# Designing a nanobody against a Microbacterium DUF3168 protein

The target is a DUF3168 domain-containing protein from Microbacterium, and the sequence used here may be one domain of it. The site takes in two helical stretches and the loop that follows each, combining hydrophobic patches with many acidic side chains. The binder is a nanobody of 117 residues.

Target sequence: MSSSVRAQVAAMLAPFVSDEWTVKPHTVKQVDTLARPTLFIEHTGIDPLEVSPFGHVQSTVVVTVLSHLTDYSKAEDALDVPVLELITDLDTDDRLEFRNARKTSVHDTYLGWAIELTVITAKETGDA

Starting nanobody: QVQLQESGGGLVQPGGSLRLSCAASGFTFSNYPMRWYRQAPGEEREFVAFIGRLGLSTNYADSVKGRFTISRDNGKNTLYLQMNSLKPEDTAVYFCVAVNLRGDRSWGQGTQVTVSS

Modelled complex:
Amino acid sequence: MSSSVRAQVAAMLAPFVSDEWTVKPHTVKQVDTLARPTLFIEHTGIDPLEVSPFGHVQSTVVVTVLSHLTDYSKAEDALDVPVLELITDLDTDDRLEFRNARKTSVHDTYLGWAIELTVITAKETGDA
Amino acid sequence: QVQLQESGGGLVQPGGSLRLSCAASGFTFSNYPMRWYRQAPGEEREFVAFIGRLGLSTNYADSVKGRFTISRDNGKNTLYLQMNSLKPEDTAVYFCVAVNLRGDRSWGQGTQVTVSS
């Protein structure tokens, strides 16, 4: 069976993310108290490729990177450079395409970045 | 094939300094973030420091923050760890670690750092 797009993206990000960061391949809506910088991965869209006969689709994924620091100045200082470098690192994987990154906050508590990616994935896994 | 070779370890007094090097070959060093880990006798391997592929972002374990500095020279395919204000609890074998795009970790053989009076 295939892994979820969220799990696949988590694996693609792993080389580029500090071992001290937490990766949660699920929606950011379930954020409890954070102890470490944390990435959430959400699968937000599926679109056809230019030519569908190759069995692949284009997925839209949002990676939300949050600082665990609640002081916004410190949170910005902790994330802006690592996030920018992460975006440039994503160019090393042809399966991923950086679209945009937008500053975001969660529960008016945690500041971070929402990074939009497109990902080429298998169109259908079907019953085996 | 990935090859990582650490050097620069040794015996040093508390408060002293050492600079570790890790020579890398067998992969495109400049495309990958790098890490240092350490292992004290009888302990599990412990994260020490992380550096992004361009050297713009770094991250440190709390126990070494402010005392250790990770850096890299992509032109020489070399990773560094500058260790200042060394304490006896820093005594360990230090490893550099590369992670490929599949998530596989390659470890060097390690270099011993011993901090004792």

Residues are numbered sequentially along each chain, without an antibody numbering scheme. On the target, one side of the site runs from A14 to W21, and the other lies between V81 and R95. All structures and changes in binding described here come from computation, not experiment. Each variant is compared with its parent, the best design up to that point.

## CDR2 and CDR1 at the helices

What does G52L, in the nanobody's CDR2, do to the design? It is predicted to weaken binding greatly. The parent's G52 only grazes target E85, and with leucine the calculation finds no reliable binding arrangement. Binder residues 53 to 57 all hydrogen-bond to E85 through their backbone, so a plausible reading is that this turn needs the small size or flexibility of glycine just before it. G52 stays.

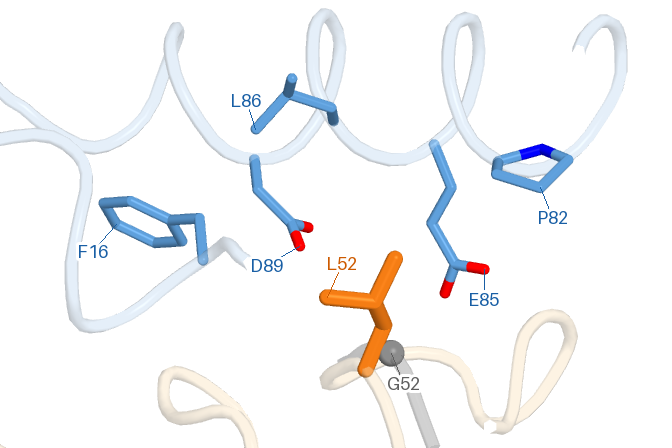
G52L is shown near target F16, P82, E85, L86 and D89, with the old side chain gray, the new one orange and target residues blue. The close-ups each come from a single predicted structure, whose polar contacts are dashed; some don't hold up in repeat predictions, and the text doesn't count them.

How does the neighboring replacement R53W fare? It is strongly disfavored by the calculation. Binder R53 hydrogen-bonds to target T88, packs against D89 and T92, and forms a salt bridge with D89. The tryptophan variant has no dependable pose to inspect, but its broad, rigid ring may be hard to fit against this helix. The parent is kept.

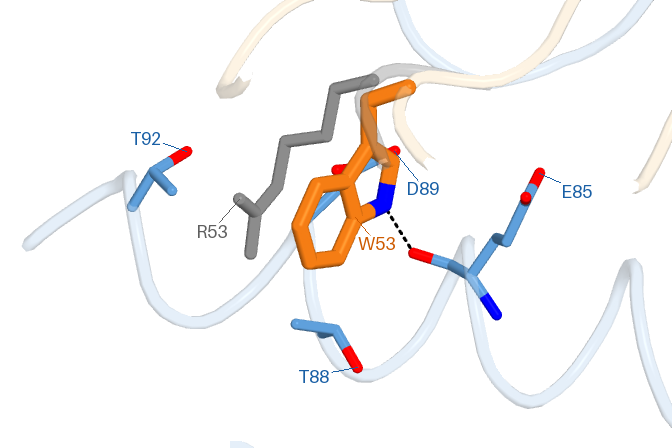
R53W is shown with target E85, T88, D89 and T92.

What follows from P33K in CDR1? The predicted effect is sharply negative. Binder P33 rests on target P15 and F16, a compact nonpolar contact, whereas the lysine variant cannot be placed with confidence. A long, charged side chain probably suits this patch poorly, and the loop also loses proline's backbone restraint. P33 is retained.

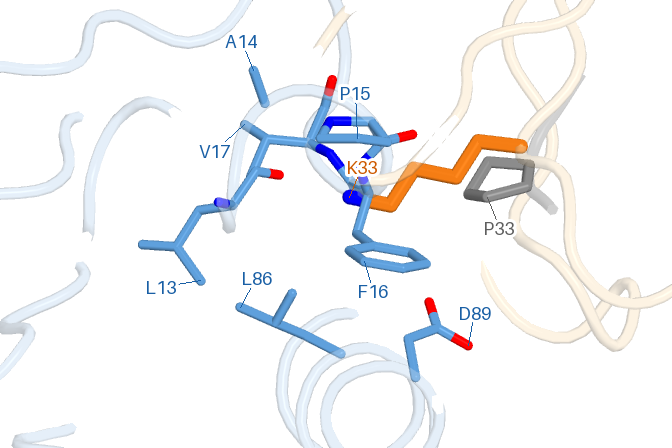
P33K, laid onto the parent's pose, is shown with target residues including A14, P15, F16 and V17.

## CDR3 and the loop after T92

What happens with L101K in CDR3? This replacement is predicted to boost binding. Binder L101 packs against target F16, while the lysine hydrogen-bonds to the backbone of T92. Lysine carries a positive charge at the end of a flexible chain, which likely suits the end of this helix and the acidic D93 and D94 beyond it. The variant becomes the parent.

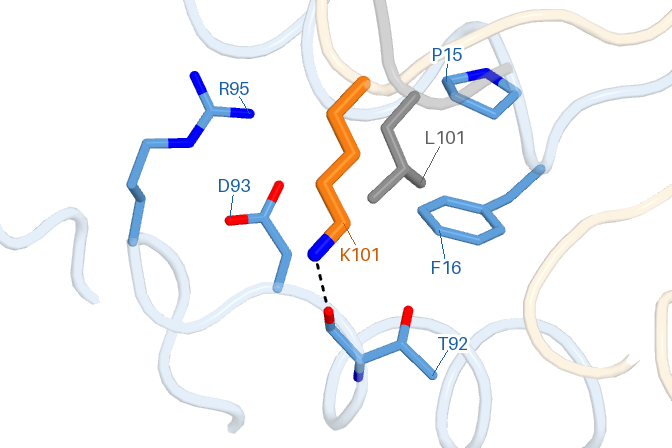
L101K is shown with target P15, F16, T92, D93 and R95.

And what does K101Y do at the same position? It is predicted to diminish binding. The hydrogen bond to target T92 disappears, and the tyrosine merely brushes P15 and R95. Since lysine outperforms both leucine and tyrosine, this spot appears to reward a flexible, charged donor more than hydrophobic bulk. K101 is carried forward.

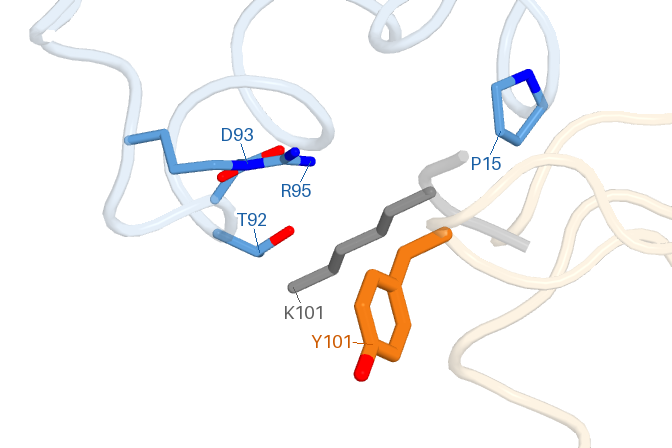
K101Y is shown with target P15, T92, D93 and R95.

## CDR2 across the site

How does the design respond to F50H in CDR2? The calculation disfavors it heavily. Binder F50 lies across target F16, V17 and S18, where the helix gives way to a loop. With histidine, no trustworthy complex emerges. Histidine keeps a flat ring but is smaller and more polar, which suggests that aromatic character alone is not enough. F50 stays.

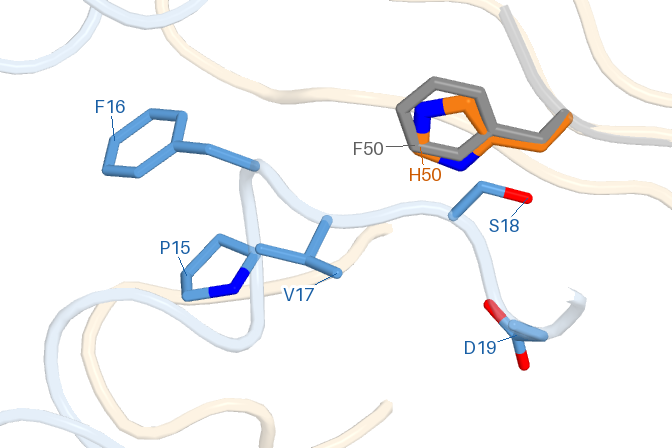
F50H, laid onto the parent's pose, is shown with target P15 through D19.

What is the result of F50Q? Binding is predicted to weaken markedly, and the pose is again uncertain. Glutamine offers a flexible amide in place of the ring that covers target F16 through S18. Both polar replacements point to a need for a broad hydrophobic surface here, so the parent keeps its phenylalanine.

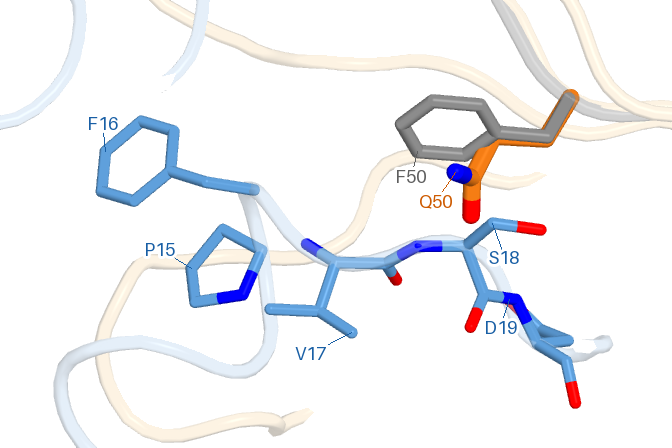
F50Q, laid onto the parent's pose, is shown with target P15 through D19.

What does R53L bring to CDR2? It is predicted to strengthen binding. The arginine's hydrogen bonding to target T88 and its salt bridge with D89 are lost. Leucine still packs on D89, and its backbone hydrogen-bonds to E85 and D89. Nearby, binder L54 gains packing against T88, and S57 against E85.

The smaller side chain may let the whole turn settle more closely on the helix, which would also fit the poor result with bulky tryptophan. An exposed salt bridge can be worth less than it looks, because both partners give up contact with water to form it. L53 joins K101 in the parent.

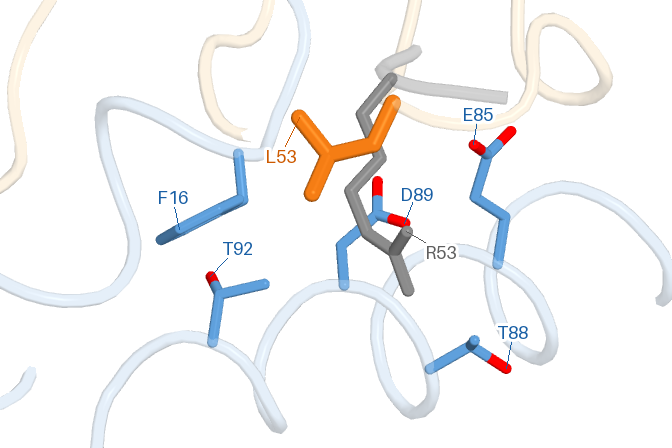
R53L is shown with target F16, E85, T88, D89 and T92.

## Around the target's two loops

What comes of R35W, at the end of CDR1? The predicted effect is strongly negative. Binder R35 forms a salt bridge with target D19 and hydrogen-bonds to the backbone of A14, P15 and V17. The tryptophan variant yields no convincing arrangement. Its uncharged ring has a single donor and probably cannot stand in for arginine's fan of hydrogen bonds. R35 remains.

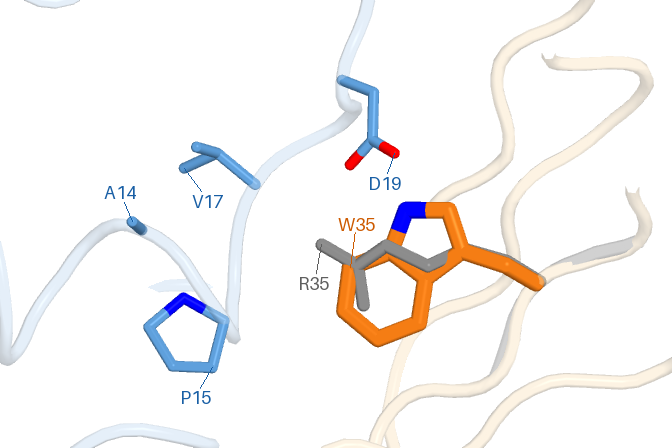
R35W, laid onto the parent's pose, is shown with target A14, P15, V17 and D19.

How does R102Y in CDR3 compare with the parent? It is favored by the calculation. Binder R102 makes no consistent contact with the target, whereas the tyrosine packs against target R95. An aromatic face is a good partner for an arginine side chain, and removing a positive charge near R95 may help too. Tyrosine's different results at 101 and 102 show how local these preferences can be. Y102 is carried forward.

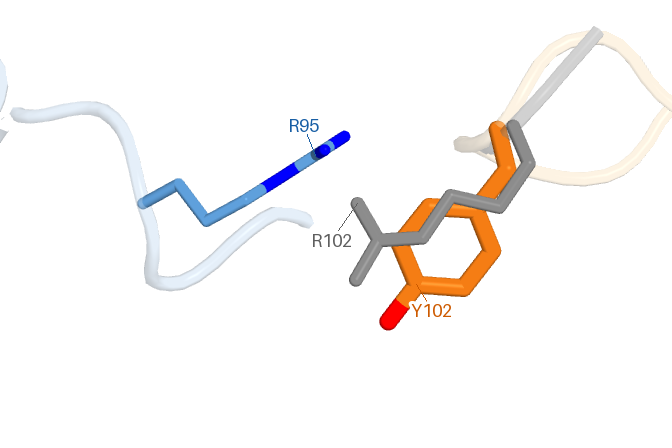
R102Y is shown with target R95.

What does N59L do at the far end of CDR2? It is predicted to diminish binding severely. Binder N59 both packs against target S18 and hydrogen-bonds to it, and the leucine variant has no well-defined pose. Leucine is similar in size but its side chain cannot hydrogen-bond, so the polar match to S18 is the likely loss. N59 is kept.

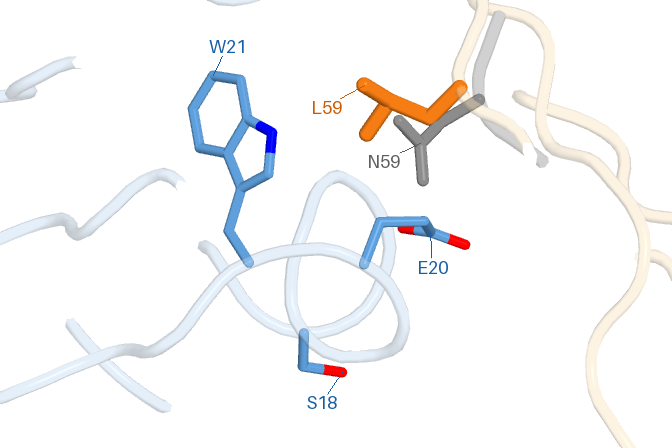
N59L is shown with target S18, E20 and W21.

## CDR2 at T88 and D89

With Y102 now in place, what is the effect of L53R? The predicted effect is negative. Arginine recovers its hydrogen bonding to target T88 and its salt bridge with D89, and packs on D89 and T92. Binder L56 gains packing on E85, and S57 a hydrogen bond to it.

However, the backbone hydrogen bonds from position 53 go, as does the packing of L54 on T88 and S57 on E85. Leucine is thus preferred in two backgrounds, supporting the idea that the seating of the turn matters more than this charge pair. L53 stays.

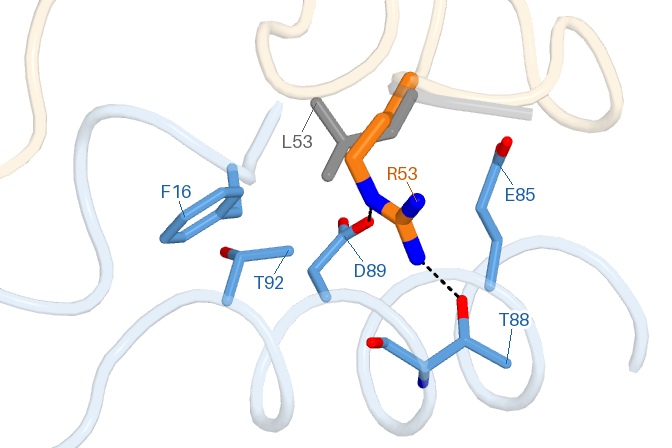
L53R is shown with target F16, E85, T88, D89 and T92.

## CDR1 along A14 to D19

How does R35T fare in CDR1? The calculation disfavors it by a wide margin and cannot settle on a pose. Threonine can hydrogen-bond, but it is probably too short to reach the backbone of target A14, P15 and V17, and it has no charge to pair with D19. The parent keeps R35.

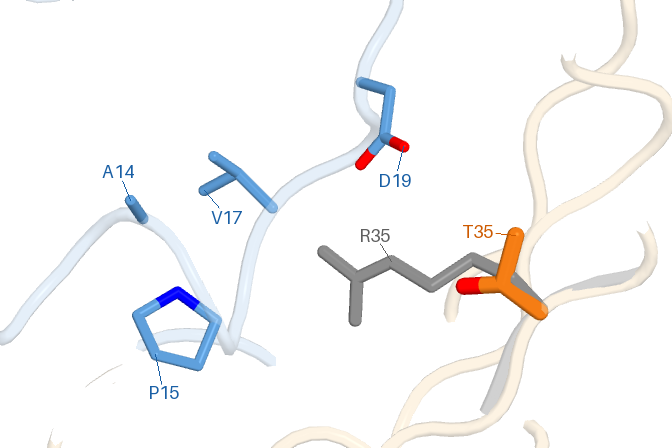
R35T, laid onto the parent's pose, is shown with target A14, P15, V17 and D19.

What about P33M in the same loop? It is predicted to weaken binding greatly. Methionine is nonpolar, like the proline that packs on target P15 and F16, yet the variant gives no reliable complex. Charge alone is therefore unlikely to explain the earlier lysine result. Both replacements are long and flexible, suggesting that proline's compact shape or rigidity is what counts. P33 stays.

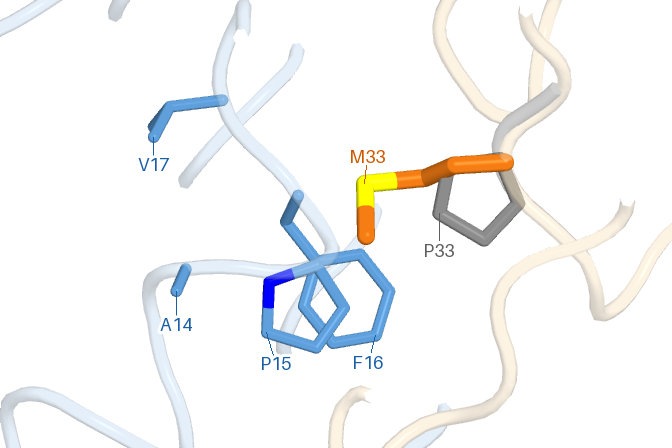
P33M, laid onto the parent's pose, is shown with target A14, P15, F16 and V17.

What does R35L do? Its predicted effect is also strongly negative, with no credible pose. Leucine's side chain can neither pair with target D19 nor donate hydrogen bonds to the nearby backbone. Aromatic, small polar and aliphatic replacements all fare badly, so arginine's combination of reach, charge and donors appears important. R35 is retained.

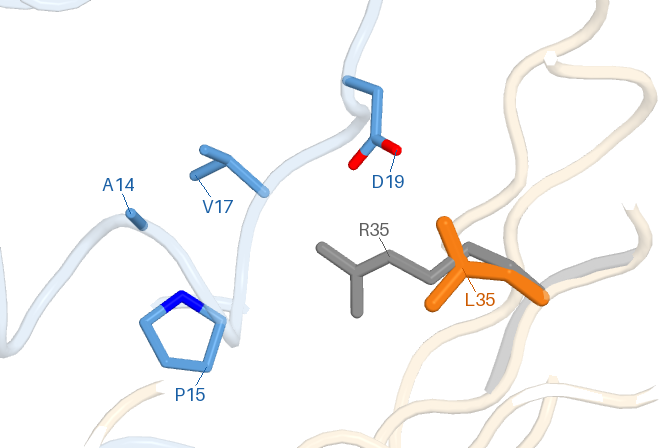
R35L, laid onto the parent's pose, is shown with target A14, P15, V17 and D19.

## CDR2 between W21 and P82

What is the effect of S57F in CDR2? It is predicted to boost binding. Binder S57 packs on target P82 and E85, with a backbone hydrogen bond to E85. Phenylalanine keeps all of this and also reaches V17 and W21. The ring seems to cover a hydrophobic patch that serine is too small to use, linking the two sides of the site. F57 is carried forward.

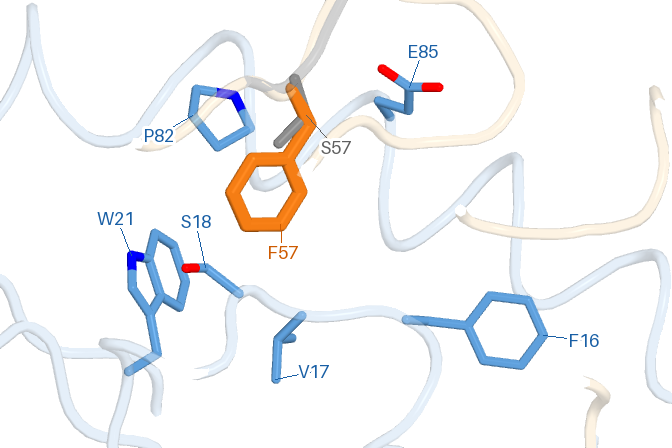
S57F is shown with target F16, V17, S18, W21, P82 and E85.

## What this target wants from a binder

The best design combines R53L, S57F, L101K and R102Y. It has a confidently modelled interface and is strongly favored by the calculation over the starting nanobody.

Final nanobody: QVQLQESGGGLVQPGGSLRLSCAASGFTFSNYPMRWYRQAPGEEREFVAFIGLLGLFTNYADSVKGRFTISRDNGKNTLYLQMNSLKPEDTAVYFCVAVNKYGDRSWGQGTQVTVSS

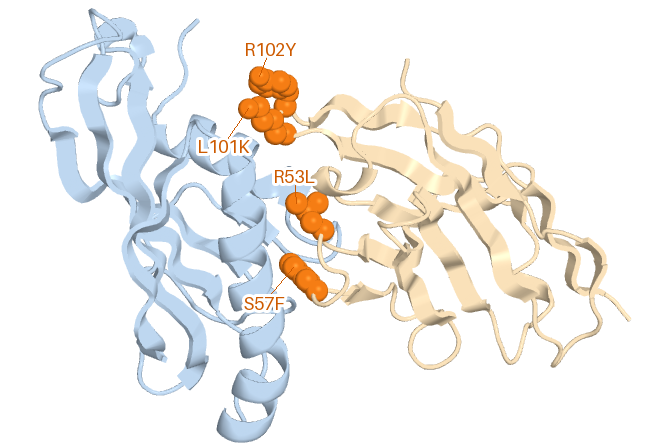
The whole final complex is shown with the target pale blue, the binder pale orange and the side chains that differ from the start as orange spheres.

Along target A14 to E20, the predictions favor keeping the original binder residues: compact P33 on P15 and F16, hydrophobic F50 over F16 to S18, polar N59 at S18, and R35 joining the target backbone to D19. Binder Y37, F47 and R105 also contact D19, and V99 rests on P15, though none of these is varied here.

Along target P82 to D89, they favor a CDR2 turn that follows G52 and presents its backbone to E85. A medium-sized hydrophobic leucine suits position 53, and an aromatic ring at 57 reaches V17 and W21.

At the loop after target T92, they favor a flexible positive side chain at 101 and an aromatic one at 102, against R95. In the final model, K101 packs on F16 and forms salt bridges with D93 and D94. Its backbone hydrogen-bonds to R95, although the two positive charges lie close together.

The predictions argue against bulk at 52, long side chains at 33, polar ones at 50, uncharged ones at 35, tryptophan or arginine at 53, and leucine at 59. Although the site is acidic, they favor positive charge only at particular positions, with well-fitted nonpolar side chains and hydrogen bonds carrying much of the rest.